Antibody variants against a bacterial DOPA 4,5-dioxygenase

The target is a bacterial DOPA 4,5-dioxygenase: MMKEDTINIVGFHAHIYFDADNRDAAARVREGLTQFEVQLGRWHDKPIGPHPQAMYQVAFLPDQFGKVVPWLMLNREGLDILIHPETGDDVADHTKHSLWLGEKLELNVEFLRPRTANASLRSIRAQGEGVTPE

The starting antibody Fv has heavy (HC) and light (LC) chains, each numbered sequentially: VH: EVQLVESGGGLVQPGRSLRLSCAASGFTFSTYDMNWVRQAPGKGLEWVSGIDGDYNIISYADSVQGRFTISRDNGKNSLYLQMNSLRAEDTALYFCAKENLVLGGGPYGGVWGQGTMVTVSS VL: QSELTQPRSVSGSPGQSVTISCTGSSSNIGGDNDVHWYQQHPGKAPKLLISGNSYRASGVPDRFSGSKSGNTASLTISGLQAEDEADYYCQSYDGNTQREVFGTGTDVTVL

Predicted complex (target, then binder):
């Protein structure tokens, strides 16, 4: 069995999921995240790509993981959160490499492709609201 | 230094096609959403299309939906816009733009290229 | 496609302050998405002035300031100078249509 080296992780994403009833909680979590060196993505008020509900993304470098993730564990206000590495393998990163706080949501993985066997198939074709693998 | 260099513009007849390219350097291209923005002569900025870095989530302005196709090749640090069924109203300077993000502790810059001119005329 | 509304033009004398409004909706500016501001001199590419509602880009003088309240963002240029004569655009993201949206643009004239 091949071991993956953590040096291949170039960063992390956290996806803060919400709905109309708890958007205010998502806003409070977002405000709290400004204390860290993170990139706060846009508010998506509808499902987009593999994400089954409204969310925003938080991106951070590996040296922030030990600050951001424990803070989210204590302060997520019941929101469901996907945390995953960026390794270049989008399917693995959202599945076997993923960390969930709260309930694990069912992602629309049809918009993701493994990078390994078919990297040359990354040509872009017509896409809907989600990622269309090349 | 962050650079974006557009190419592929030119003079074409209505109904024809062009493919624009944008070569990126000086940043980790794959982590950023990219956009095409155009400006008709004497007019304001109009967003045309965007594509994210992670999932290839793609969006288009209503005026180009069905005619234009955005794509990227993260291995080549390149962004593309395939423009089919060109119309006179597509005449504009086309800019490639890196998404503007805010990091904790201050702004993280958005960068624009210099643009490539597309002229659609009989 | 939605646009953010800006005044067509504003003017001021050197040393005065001018404010440019940028009005959107509850699905973009009012939906907590950031507003960014660009300066564009004739024949030039747009240049980022303000990101994240109020953060000045590197090299931008502190006489440029931004703010946001409700559905409206504002760019203020205090101590107006000749080189501030340019077009100014706001930009945000619409969380419901999931599209970038630019303002209509404001021509700033220094008298």
């Amino acid at each position: 069995m091949m071991k993956e080296d953590t040096i291949n992780i170039v960063g992390f994403h956290a996806h803060i999921y919400f709905d109309a009833d708890n958007r205010d909680a998502a806003a409070r979590v977002r405000e709290g995240l400004t204390q860290f060196e993170v990139q706060l993505g846009r508010w998506h008020d509808k499902p987009i790509g593999p994400h089954p509900q409204a969310m925003y993304q938080v991106a951070f470098l590996p040296d922030q993981f030990g600050k951001v993730v424990p803070w989210l564990m204590l302060n997520r206000e019941g929101l469901d959160i996907l945390i995953h590495p960026e390794t270049g393998d989008d399917v693995a990163d959202h599945t076997k490499h993923s960390l969930w706080l709260g309930e694990k949501l069912e992602l629309n993985v049809e918009f993701l492709r493994p990078r390994t066997a078919n990297a040359s198939l990354r040509s872009i074709r017509a896409q809907g609201e989600g990622v269309t693998p090349e | 230094e962050v650079q974006l260099v557009e190419s592929g513009g030119g003079l074409v007849q209505p109904g024809r096609s062009l493919r624009l390219s944008c070569a990126a350097s000086g940043f980790t291209f794959s982590t950023y959403d990219m956009n095409w923005v155009r400006q008709a002569p004497g007019k304001g900025l109009e967003w045309v299309s965007g594509i994210d870095g992670d999932y290839n989530i793609i969006s288009y302005a209503d005026s180009v939906q069905g005619r234009f196709t955005i794509s990227r090749d993260n291995g080549k640090n390149s962004l593309y816009l395939q423009m089919n069924s060109l119309r006179a109203e597509d005449t504009a300077l086309y800019f490639c733009a890196k998404e503007n993000l805010v990091l904790g502790g201050g702004p993280y810059g958005g960068v624009w290229g210099q643009g490539t001119m597309v002229t659609v005329s009989s | 496609q939605s646009e953010l509304t800006q005044p067509r033009s504003v003017s001021g004398s050197p040393g005065q302050s001018v404010t440019i409004s940028c009005t959107g909706s509850s699905s973009n500016i009012g939906g907590d998405n950031d507003v960014h501001w660009y300066q564009q001199h004739p024949g030039k590419a747009p240049k980022l002035l303000i990101s994240g509602n109020s953060y000045r880009a590197s090299g931008v003088p502190d006489r440029f300031s931004g703010s946001k309240s409700g559905n409206t963002a504002s760019l203020t240029i205090s101590g107006l100078q000749a080189e501030d004569e340019a077009d100014y655009y706001c930009q945000s993201y619409d969380g419901n249509t999931q599209r970038e949206v630019f303002g209509t643009g404001t021509d700033v004239t220094v008298l």

All structures and binding outcomes here are computed predictions, not measurements.

The first candidate pairs LC D32→L with LC N33→V, and it comes out far behind the start in the prediction. Both original CDR-L1 residues rest against target W43, while LC D32 forms a salt bridge with target R23 and LC N33 hydrogen-bonds to the W43 backbone. Leucine and valine side chains cannot make those polar links, which may explain why no reliable pose emerges. The start remains the running best.

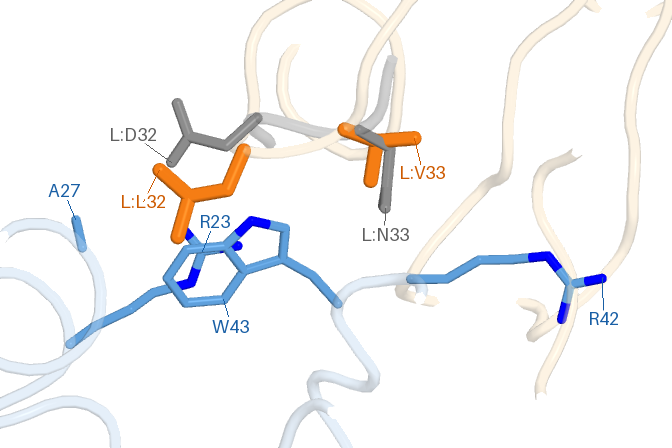
LC D32→L and N33→V are overlaid on the earlier pose near target R23, R42 and W43, with old side chains gray, new ones orange and target residues blue. These views use one predicted model apiece and draw its polar contacts as dashes; some don't hold up in repeat predictions, and the text doesn't count them.

With HC L101→N and LC Y93→L, predicted binding is much weaker. In the running best, HC L101 leans on target Q39, and LC Y93 lies against target R42 and H44, hydrogen-bonding to the histidine. Losing the tyrosine's ring and hydroxyl is a plausible cost, but the new pose is uncertain and either mutation could be responsible.

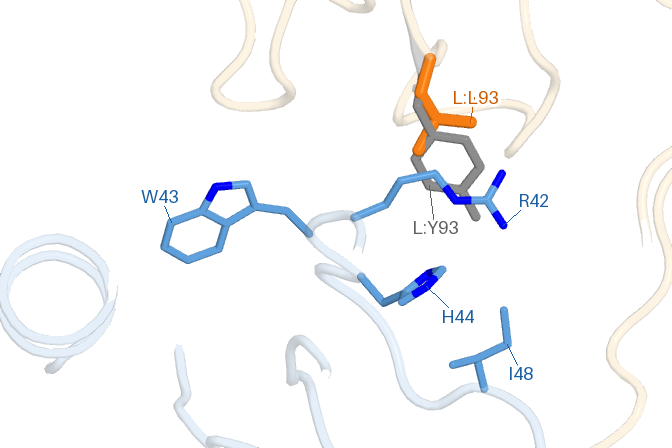
LC Y93→L is shown with target R42, W43, H44 and I48.

Combining HC I58→H with LC N33→F is predicted to diminish binding sharply, leaving no trustworthy pose. HC I58 has no consistent target contact to lose, so suspicion leans toward the phenylalanine, which is bulkier than asparagine and cannot hydrogen-bond to the target W43 backbone.

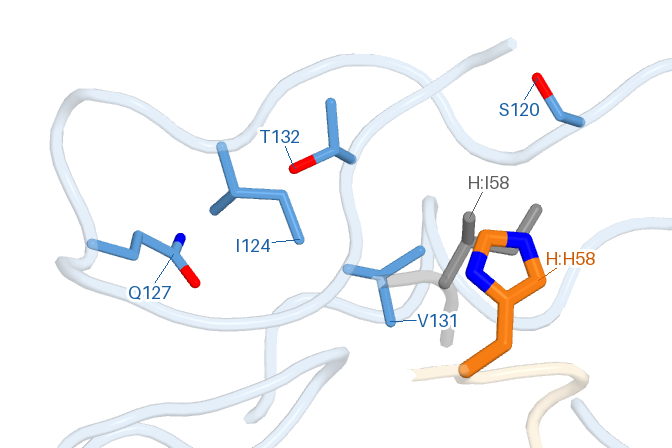
HC I58→H is shown with target S120, I124 and Q127.

HC N56→I with LC G95→L comes out behind in the prediction. The isoleucine finds new contacts with target P50 and F111, while the leucine meets target W43 in place of glycine's backbone hydrogen bond to target D45. The antibody shifts, gaining some packing elsewhere but losing hydrogen bonds to target R23 and K46. The added packing apparently does not repay the lost polar links.

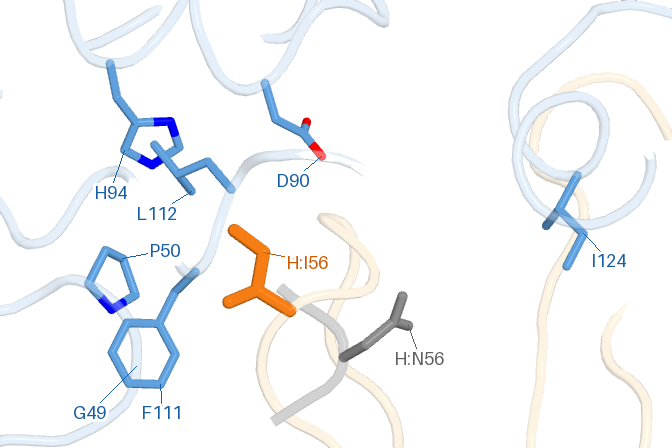
HC N56→I appears beside target G49, P50, F111 and L112.

Predicted binding is far weaker for LC N33→V plus LC G95→N. Both original residues hydrogen-bond to the target's backbone, at W43 and D45 respectively. Such bonds need close, well-aligned partners, so disturbing both may unseat the light chain, though there is no dependable pose to confirm it.

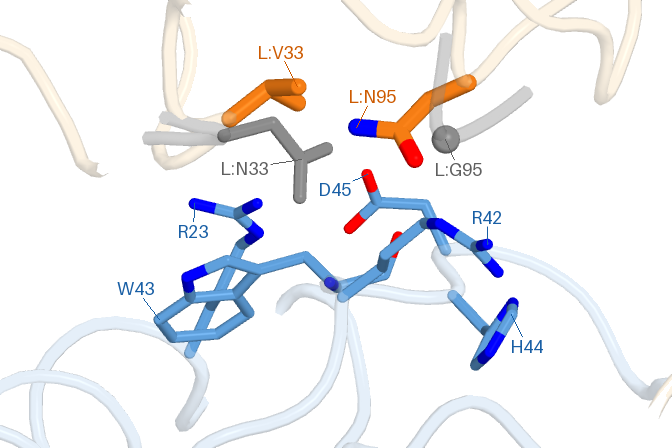
LC G95→N and N33→V are overlaid on the earlier pose near target W43, H44 and D45.

The pair HC V102→R and LC G95→S is predicted to diminish binding. Arginine, like the valine before it, only grazes the surface around target Q39. Serine touches and hydrogen-bonds to target D45, but glycine's backbone-to-backbone bond is gone. The shifted pose adds a bond from HC D54 to target H94, while LC G31 loses target R23 and LC N96 loses target K46. Even a small side chain may be awkward at LC 95.

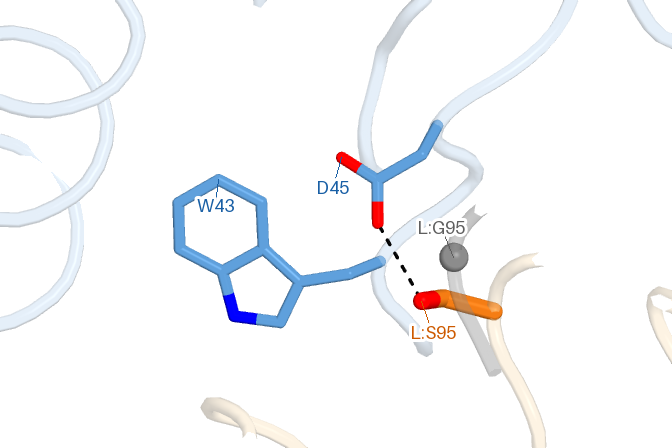
LC G95→S is shown with target W43 and D45.

HC Y55→N alone leaves predicted binding about level, and it is not kept. The pose moves, but neither residue holds a steady target contact, which probably explains the indifference.

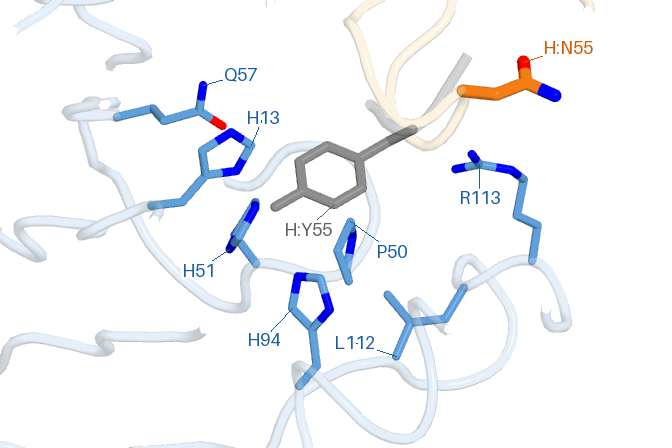
HC Y55→N appears with target P50, H51, H94 and L112.

The candidate carrying LC D32→S and LC N33→H falls far behind in the prediction and cannot be placed reliably. Both replacements are polar, so polarity alone seems insufficient beside target R23 and W43. Histidine's ring may not reproduce the geometry of asparagine's bond to the target backbone.

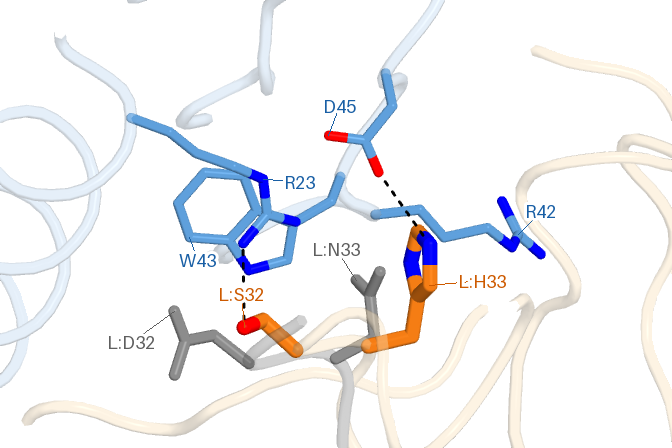
LC N33→H and D32→S are shown with target R23, R42, W43 and D45.

HC Y55→F together with LC N96→W is predicted to diminish binding greatly. HC Y55 has no regular partner in the running best, whereas LC N96 sits against target K46. A large indole might crowd that spot, but the complex is too uncertain to tell.

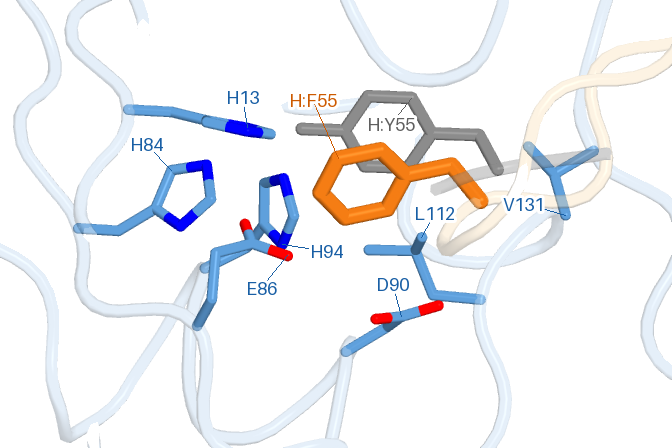
HC Y55→F is overlaid on the earlier pose near target D90, H94 and L112.

For LC D32→P with LC G95→R, predicted binding is again much weaker, with no credible pose. The original residues engage target R23, W43 and D45. Proline restricts the backbone and arginine adds bulk where there was no side chain, so both binder loops could be distorted.

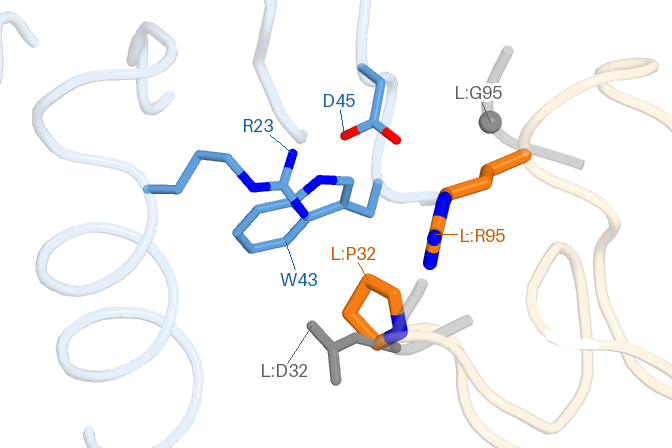
LC G95→R and D32→P appear with target R23, W43 and D45.

LC N33→V and LC Y93→N together come out far behind in the prediction. Valine lacks the amide that bonds to target W43, and asparagine lacks the ring that covers target R42 and H44. No convincing pose forms, perhaps because two holds on the same target loop go at once.

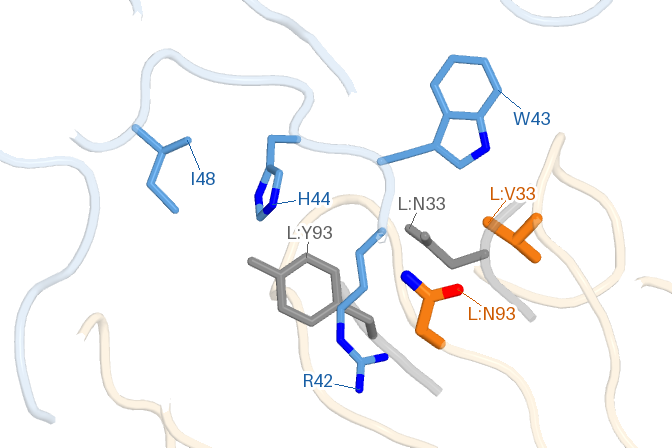
LC Y93→N and N33→V are shown with target R42, W43, H44 and I48.

HC Y55→Q makes essentially no difference to predicted binding. As with asparagine, the pose shifts without giving this position a lasting contact, and the tyrosine stays.

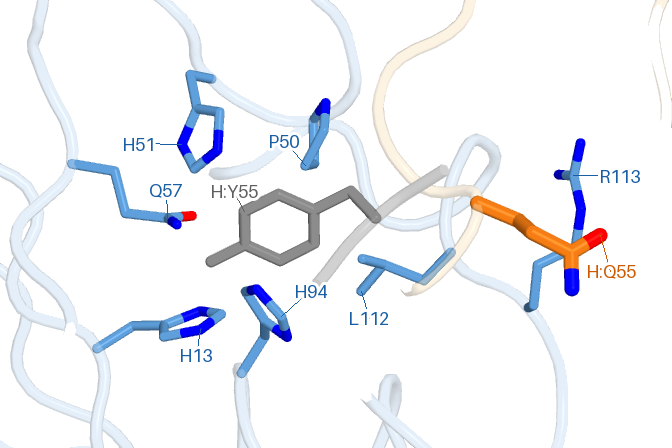
HC Y55→Q appears with target P50, H51, H94 and L112.

With LC G95→S and LC Q98→G, predicted binding is weaker. Neither new residue keeps a steady contact, so the backbone bond to target D45 disappears, along with glutamine's bond to the target K46 backbone and its packing against target I48. As the pose moves, hydrogen bonds to target R23 and H44 also go, suggesting that this part of CDR-L3 helps position the rest of the light chain.

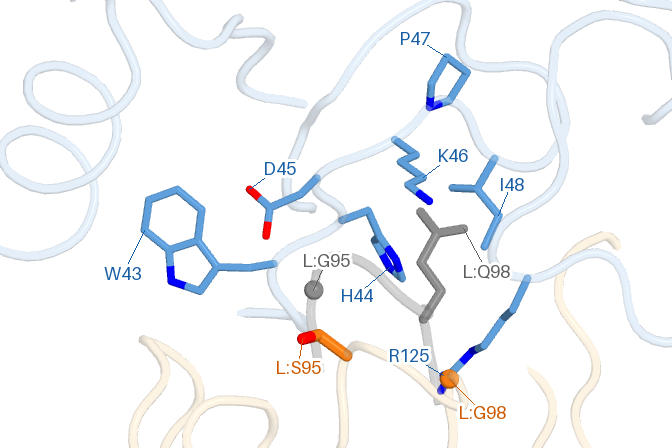
LC Q98→G and G95→S are shown with target D45, K46, P47 and I48.

HC D54→Y plus LC G31→N comes out behind in the prediction. The aspartate only brushes target D90, whereas tyrosine settles against target E86, D90 and H94. The asparagine keeps glycine's backbone bond to target R23 and adds bonds to target R23, W43 and D45. Elsewhere, LC D32 switches its salt bridge from target R23 to R30, and packing against target V38 and K46 is lost. With so much gained, the contacts do not readily explain the decline.

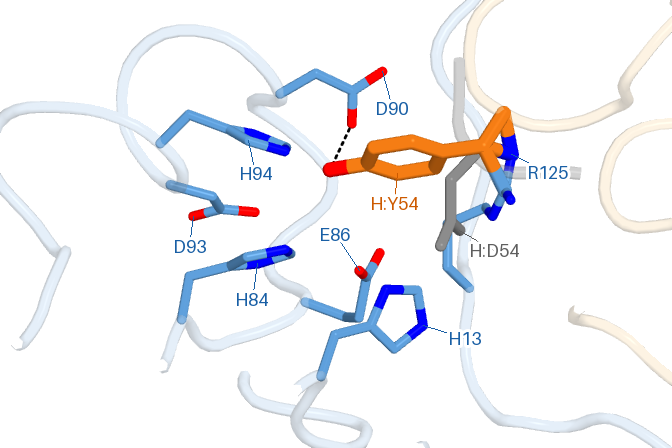
HC D54→Y appears beside target E86, D90 and H94.

HC L101→S is predicted to boost binding, and this candidate becomes the running best. Where leucine merely rests against target Q39, serine hydrogen-bonds to it, and nearby HC L103 slides from target V38 to A59. A hydroxyl is a natural partner for glutamine, though the gain could also come from the way CDR-H3 resettles.

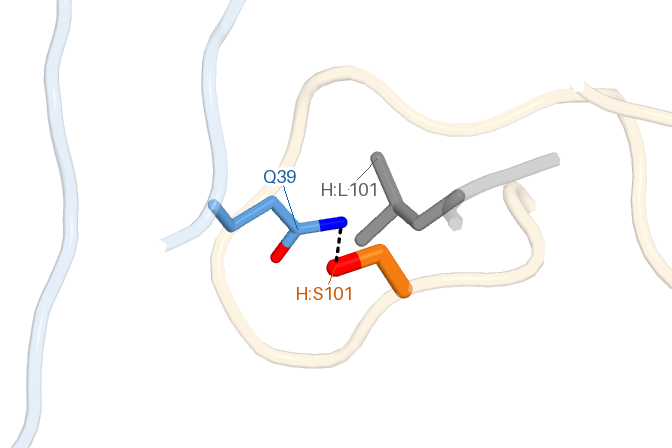
HC L101→S is shown beside target Q39, with the old binder overlaid on the new pose.

Adding HC N100→S and LC D32→G makes predicted binding stronger, and both are carried forward. HC 100 has no consistent target contact before or after. The glycine gives up the salt bridge to target R23 and only skims target W43, but neighboring LC G31 gains a backbone hydrogen bond to W43. A more flexible loop may allow that, although neither mutation can be credited alone. The salt bridge is evidently dispensable here.

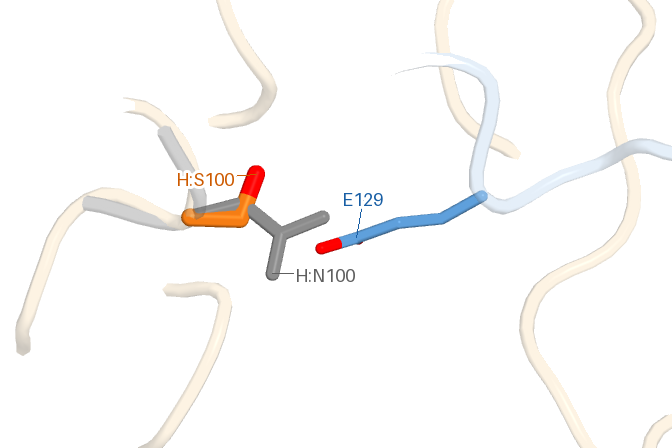
HC N100→S is shown with target E129, with the old binder overlaid on the new pose.

HC D54→Q with HC S101→W comes out ahead in the prediction, and both are kept. In the running best, HC D54 by now forms a salt bridge with target R115, and HC S101 hardly reaches target Q39. The glutamine instead lies against target R122 and makes a backbone hydrogen bond to target R113, while tryptophan restores packing against Q39. The shifted pose also gains a salt bridge from HC D33 to target R42 and a bond from HC Y55 to target H94, while LC Q98 loses one to target P47. The pair may seat the heavy chain better, but their contributions cannot be separated.

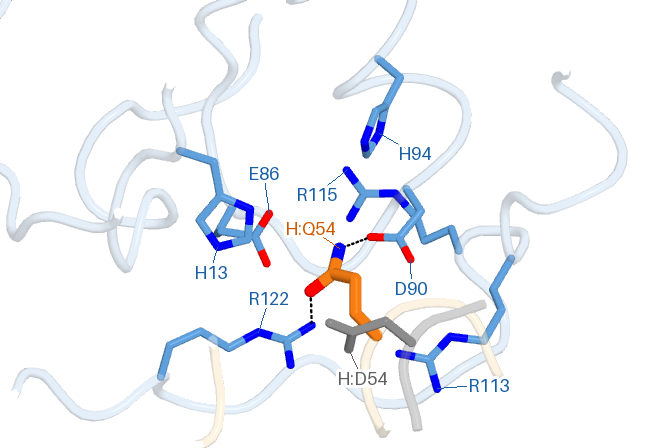
HC D54→Q appears with target R113, R115 and R122.

The best design overall carries HC D54→Q, HC N100→S, HC L101→W and LC D32→G, with a confidently modelled interface and far stronger predicted binding than the start: VH: EVQLVESGGGLVQPGRSLRLSCAASGFTFSTYDMNWVRQAPGKGLEWVSGIDGQYNIISYADSVQGRFTISRDNGKNSLYLQMNSLRAEDTALYFCAKESWVLGGGPYGGVWGQGTMVTVSS VL: QSELTQPRSVSGSPGQSVTISCTGSSSNIGGGNDVHWYQQHPGKAPKLLISGNSYRASGVPDRFSGSKSGNTASLTISGLQAEDEADYYCQSYDGNTQREVFGTGTDVTVL

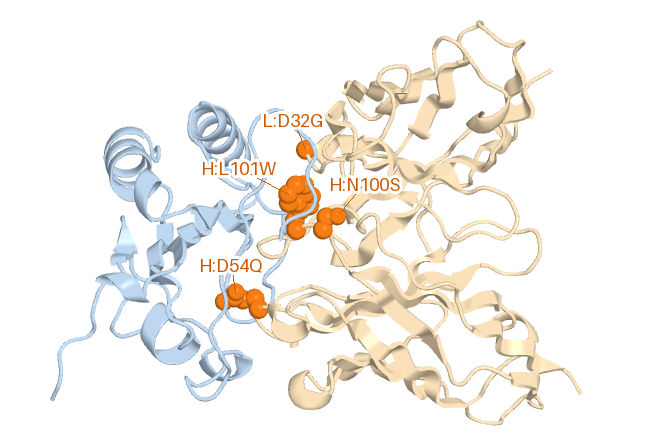
The final complex shows the target in pale blue and the binder in pale orange, with side chains that differ from the start as orange spheres.

Above all, the predictions favor a close fit to the target loop from R42 to I48. Acidic side chains at HC D33, HC E99 and LC E100 meet target R42, and LC Y93 supplies a ring against R42 and H44, plus a hydrogen bond to the latter. The amides of LC N33 and LC Q98 bond to the target backbone at W43 and K46, while LC G95 pairs backbone to backbone with target D45. HC I57 adds hydrophobic packing at target I48, and the backbone of LC G31 holds target R23.

Around that core, the predictions favor HC W101 and L103 against target Q39, although serine also improves on leucine at HC 101. Glutamine at HC 54, serine at HC 100 and glycine at LC 32 are each supported only as part of a pair, as is the tryptophan. HC Y55 ends up engaging target P50, H51, H94 and L112, so its tolerance of substitution in the starting design may not carry over.

The predictions argue against replacing LC N33 or LC Y93, or giving LC G95 a side chain. Every candidate that does so falls behind, though always with a second mutation present. New contacts elsewhere appear to be worth little if they loosen the hold on the central target loop.